Q: How can a small helical protein grip a surface where greasy side chains lie among lysines, polar loops and exposed backbone? The target is an AraC-type arabinose-binding/dimerisation domain-containing protein from Loigolactobacillus, possibly just one domain of it, and the partner is a 79-residue minibinder.

The target sequence is: MKILLANDRLDTQAEPLLKEKKQVITHLHLAGQTVIPMQKSAMTVTVVPVHGRVVFATANDKTEIYPGKVVVMLPNEAHRLEALEDSDVIMIHYKLAE

The starting binder is: DEDVDIRDIYILLLEFALQVTRGISRRELRRMKRRFERAIREARENGDDDDDDREEIRNLEEFFENILRLYEEVRRQNQ

A: It has to cover the nonpolar patches without leaving buried polar groups unpaired. In the starting design, helix 1 lies across the target's strands, while helix 3 follows the target's stretch from V35 to A42. Every structure and outcome here is a computer prediction, with no laboratory measurement behind it. Each mutant is made from the running best, initially the starting design, and compared with it.

Q: A colleague suspects that R7H makes the binder hold the target more poorly. Is that so?

A: No, it is predicted to bind more strongly, and it becomes the running best. In helix 1, R7 lies against the target's K19, E20 and V24 and hydrogen bonds to the E20 backbone. Histidine gives up E20, keeps K19 and V24, and reaches M43. Elsewhere, the binder's D5 gains a salt bridge to K19 and its R22 a hydrogen bond to the target's T12, while its I11 leaves P16. A flat ring may suit the valine and methionine better than a flexible, charged chain does.

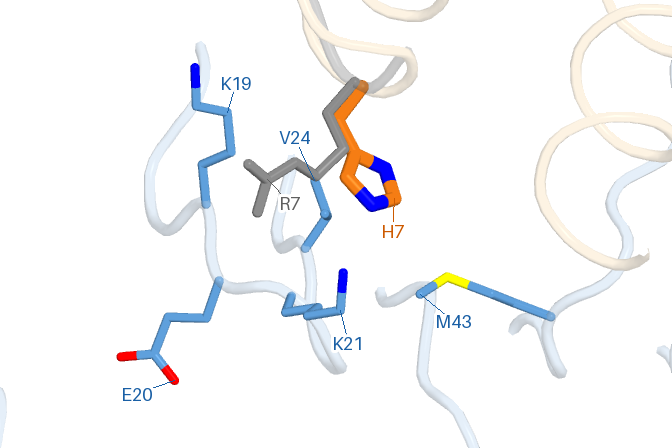
R7H is shown beside the target's K19, E20, V24 and M43, with the old side chain gray, the new one orange and target residues blue. Dashes in these pictures mark polar contacts in a single prediction; the text counts only contacts that most of the models share.

Q: Which binds more strongly, F63W or the running best?

A: The running best, according to the prediction. F63, in helix 3, rests on the target's I36, P37 and Q39. Tryptophan keeps I36 and Q39 but swaps side-chain packing against P37 for a hydrogen bond to its backbone. The binder's Y10 also loses Q39, and its N66 loses P37. The larger ring seems to unsettle its neighbours, so F63 stays.

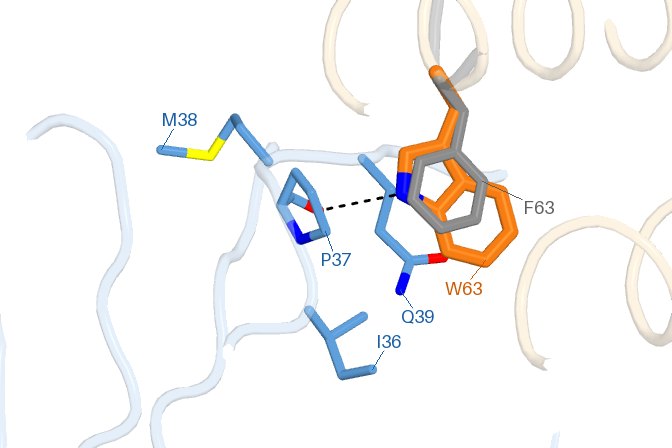
F63W is shown with the target's I36, P37, M38 and Q39.

Q: How does D5G alter recognition of the target?

A: Predicted recognition is about the same, and D5 stays. This residue, in the loop before helix 1, forms a salt bridge with the target's K19, whereas glycine makes no lasting contact. The bridge apparently adds little, perhaps because water competes for such charges.

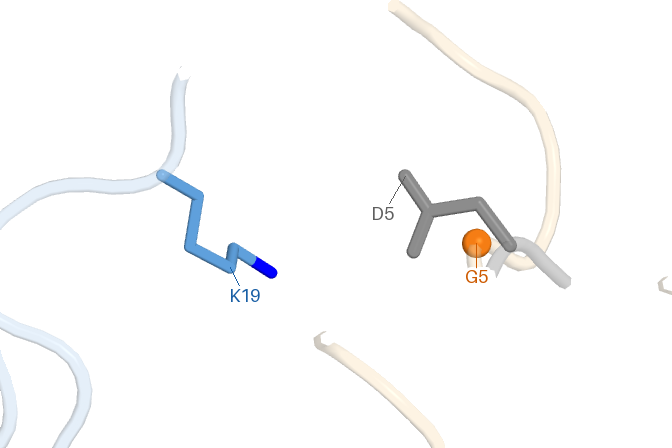
D5G is shown with the target's K19.

Q: Does N59Q weaken binding?

A: Yes, in the model it does, so it is dropped. N59, in helix 3, sits against the target's K40. The longer glutamine keeps that contact and adds hydrogen bonds to the target's N76 and A42 backbone. However, the binder's E56 loses its contacts with S41 and its own bond to the A42 backbone. The new bonds may simply come at a neighbour's expense.

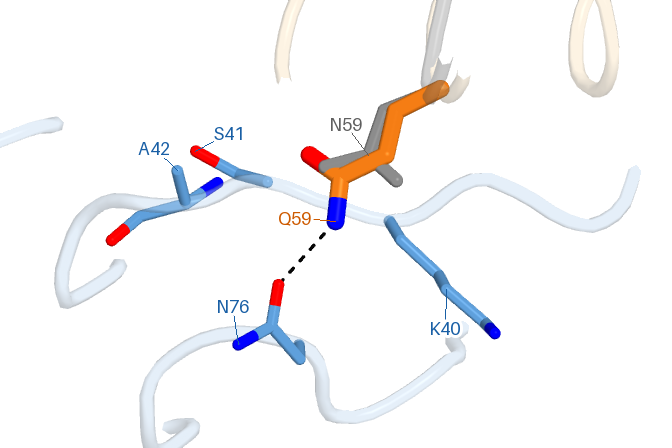
N59Q is shown with the target's K40, S41, A42 and N76.

Q: Does E56Q loosen the interaction?

A: No, the computed interaction is essentially unaffected, and E56 is retained. From helix 3, the glutamate touches and hydrogen bonds to both S41 and A42 of the target. Glutamine keeps only A42, including the backbone bond, while the binder's E15 gains contact with the target's Q13. Neither the charge nor the S41 contact looks essential, so losing S41 is unlikely to explain the N59Q result alone.

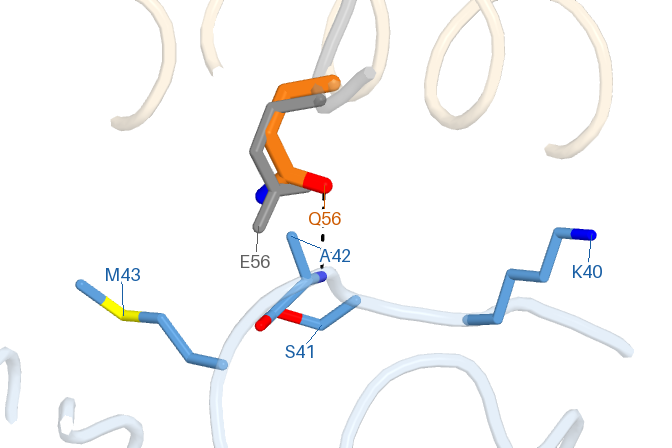
E56Q is shown with the target's K40, S41, A42 and M43.

Q: My colleague expects A17R to bind more poorly than the running best. Do you agree?

A: Yes, it is predicted to bind far more weakly and is discarded. A17, in helix 1, sets its methyl group against the target's I36. Arginine keeps I36, reaches P37 and hydrogen bonds to Q13. The binder's L14 gains a backbone bond to Q13, and its D52 settles against K95. But L14 comes away from the target's A14 and L28, and the binder's Y10 no longer leans on H93. A long, charged chain here probably prevents the helix from seating properly.

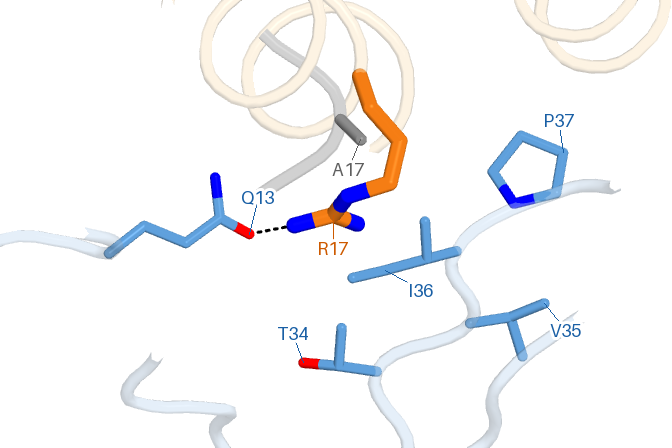
A17R is shown with the target's Q13, T34, V35, I36 and P37.

Q: How does A17W rank against the running best?

A: The running best is predicted to be much stronger, so A17 remains. Where alanine meets only the target's I36, tryptophan spreads over L30 and T34 through P37 and bonds to the V35 backbone. The binder's T21 loses both T34 and its own bond to that backbone, and its R22 loses T12. Since charged and aromatic replacements both fare so badly, size is the likely problem.

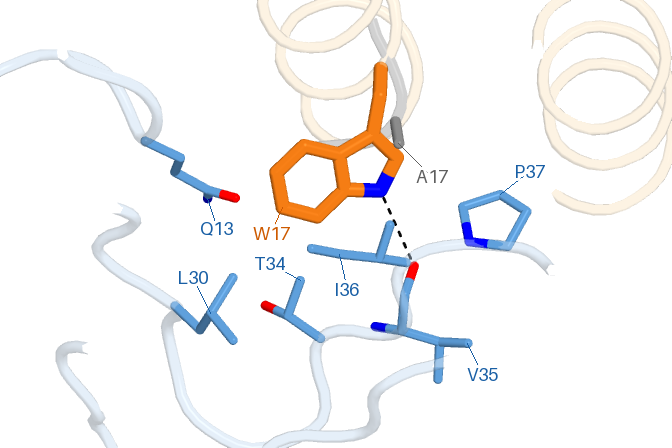
A17W is shown with the target's L30, T34, V35, I36 and P37.

Q: What does L18I do to recognition?

A: Recognition improves in the prediction, and this mutant becomes the running best, carrying H7 with it. L18, in helix 1, touches the target's T12, Q13, A14 and I36. Isoleucine keeps Q13 and I36 but exchanges T12 and A14 for L30 and T34. The two side chains are equal in size, so the gain plausibly comes from shape: branching nearer the backbone brings nonpolar surface toward L30.

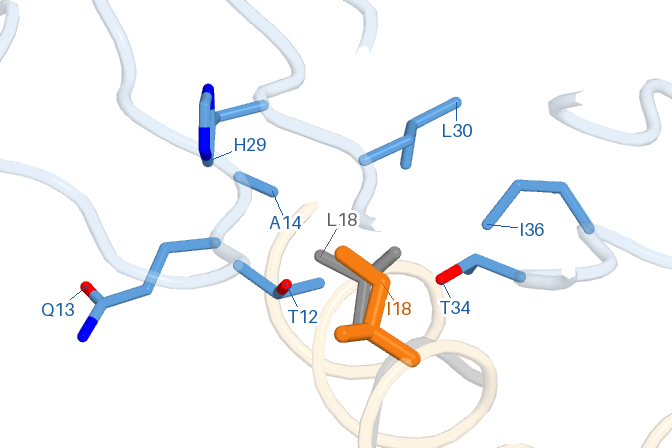
L18I is shown with the target's T12, Q13, A14, L30, T34 and I36.

Q: Is binding weaker with D52L?

A: No, modelled binding looks unaffected, and the substitution is not adopted. D52, in helix 3, forms a salt bridge with the target's K95. Leucine instead rests against that lysine, whose chain is largely hydrocarbon. Either the two contacts are worth about the same, or neither matters much.

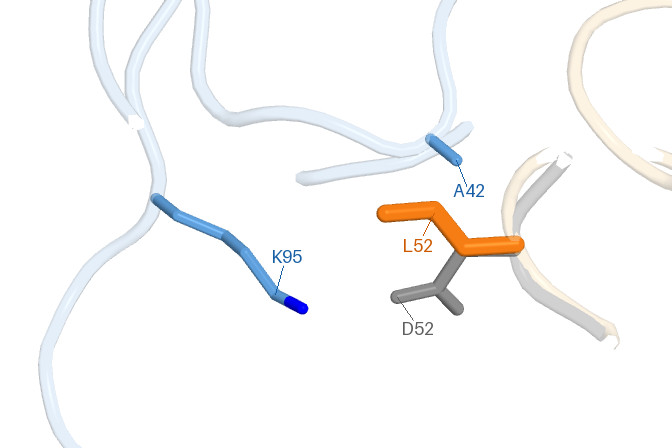
D52L is shown with the target's A42 and K95.

Q: Does H7W weaken the interaction between the two proteins?

A: No, the interaction is predicted to tighten, and this is the new running best, with I18 retained. In the design it replaces, H7 has steady contact only with the target's K19 and V24. Tryptophan keeps both and extends to M43 and H93, while the binder's I11 regains P16. As with R7H, this patch appears to reward an aromatic face, and the broader ring covers more of it.

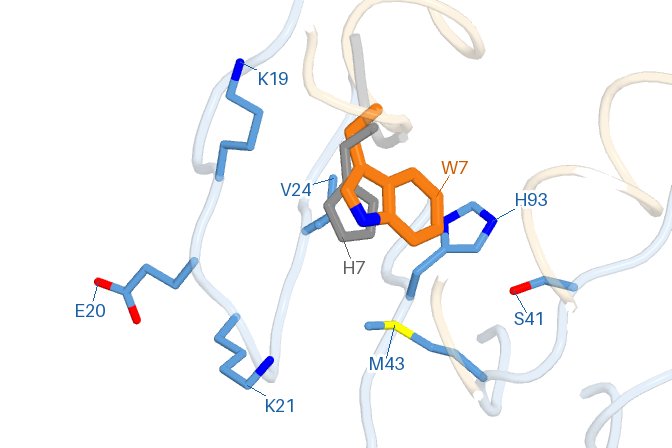
H7W is shown with the target's K19, V24, M43 and H93.

Q: Is my colleague correct that L70V binds more poorly?

A: Yes, the prediction agrees, so L70 stays. This helix 3 leucine spans the target's V35 and P37, but the shorter valine reaches only P37. The binder's W7 also loses K19. The likeliest cost is the uncovered V35, though valine is also less comfortable in a helix.

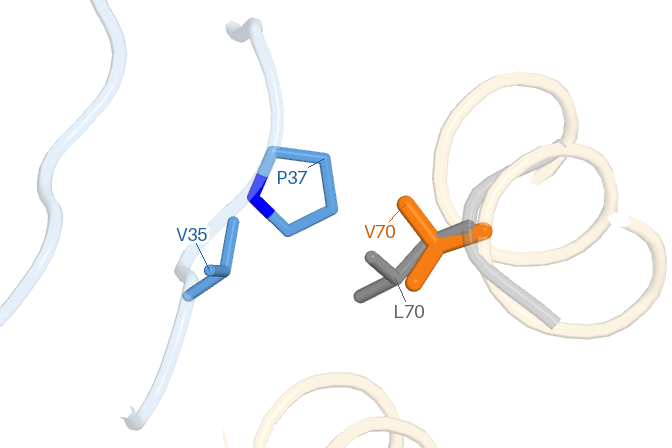
L70V is shown with the target's V35 and P37.

Q: Between E15R and the running best, which is the stronger binder?

A: Neither, as they look equivalent in the model, and the glutamate is kept. Either residue at this helix 1 position touches the target's A14 and hydrogen bonds to its backbone, which may be why reversing the charge matters so little. The binder's W7 loses K19 here too, suggesting that this loss is not what sets L70V back.

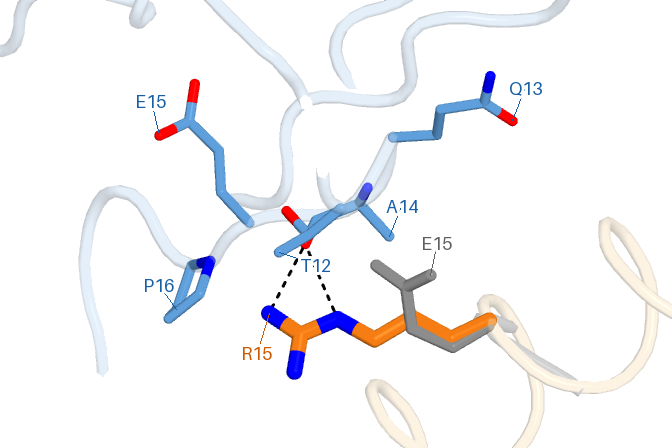
E15R is shown with the target's T12, Q13, A14 and P16.

Q: How does N66S change the way the binder recognises the target?

A: Computed recognition is unchanged, and N66 remains. In helix 3, asparagine and serine each lie against the target's P37 and hydrogen bond to the M38 backbone, so a smaller polar group seems able to do the same job. The binder's W7 again parts from K19 with no evident cost.

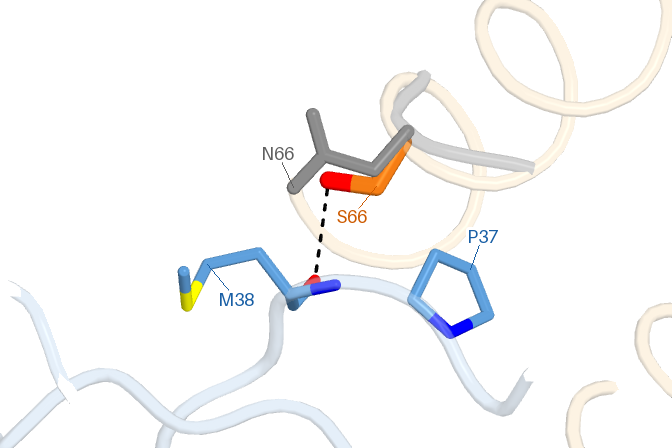
N66S is shown with the target's P37 and M38.

Q: Does D51E cost any binding?

A: No, predicted binding holds level, and D51 stays. Neither acid at this helix 3 position has a persistent target contact, so the extra length has nothing to act on.

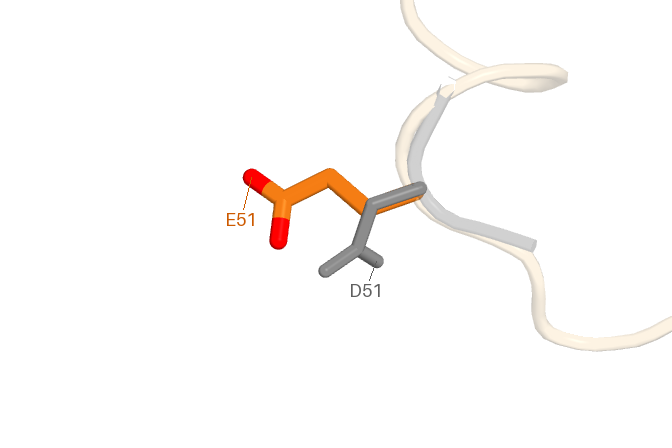
D51E is shown with no target residue close enough to draw.

Q: Does Q77A make the interaction weaker?

A: No, it is expected to be essentially the same, and Q77 is kept. This residue lies near the end of helix 3, and neither glutamine nor alanine engages the target.

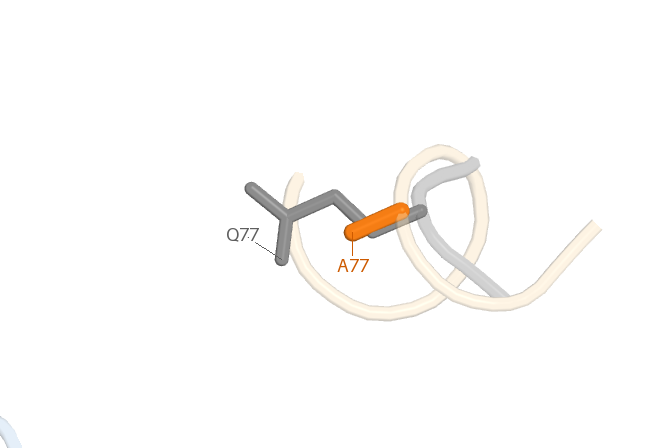
Q77A is shown without any target residue in range.

Q: My colleague thinks R26E binds more poorly. What is your view?

A: Predicted binding is comparable, so the running best stands. Position 26 is in helix 2, and neither side chain makes steady contact with the target, which probably explains why the reversed charge is tolerated.

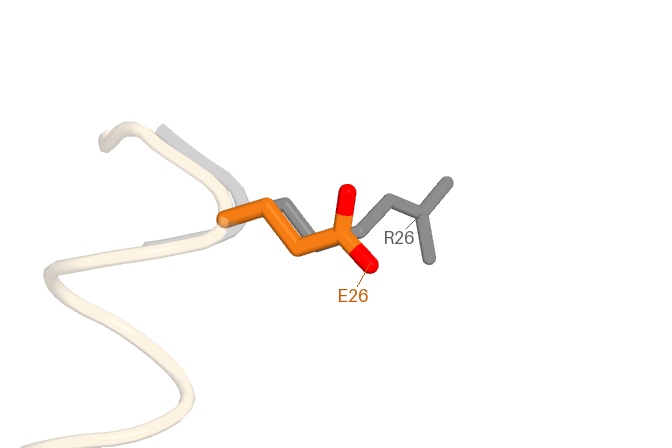
R26E is shown with no target residue nearby.

Q: Which design is best overall?

A: The one carrying R7W, reached by way of histidine, and L18I. It is predicted to bind far better than the starting design, and its interface is modelled with confidence.

Its sequence is: DEDVDIWDIYILLLEFAIQVTRGISRRELRRMKRRFERAIREARENGDDDDDDREEIRNLEEFFENILRLYEEVRRQNQ

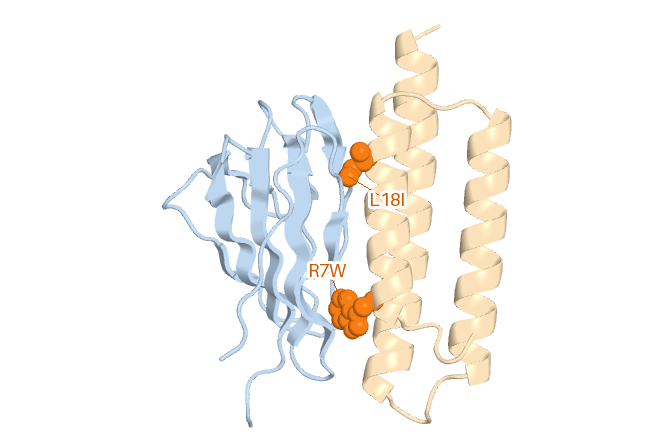
The whole final complex is shown with the target pale blue, the binder pale orange and the side chains that differ from the start as orange spheres.

Q: What does this target want from a binder?

A: The predictions favor well-fitted nonpolar contact. On helix 1, that means a broad aromatic at position 7 over the target's V24, M43 and H93, a small residue at 17 against I36, and isoleucine at 18 toward L30 and T34. On helix 3, they favor phenylalanine at 63 against I36, P37 and Q39, leucine at 70 to span V35 and P37, and asparagine over glutamine at 59. The binder's Y10, L14 and T21 also line the interface and lose contacts in poorer mutants, though none is substituted directly.

Polar positions 5, 15, 52, 56 and 66 each tolerate the substitution tried, as do 26, 51 and 77 away from the interface. The predictions weigh against bulk at 17, a larger ring at 63, a shorter chain at 70, and new hydrogen bonds that displace the contacts of neighbouring residues.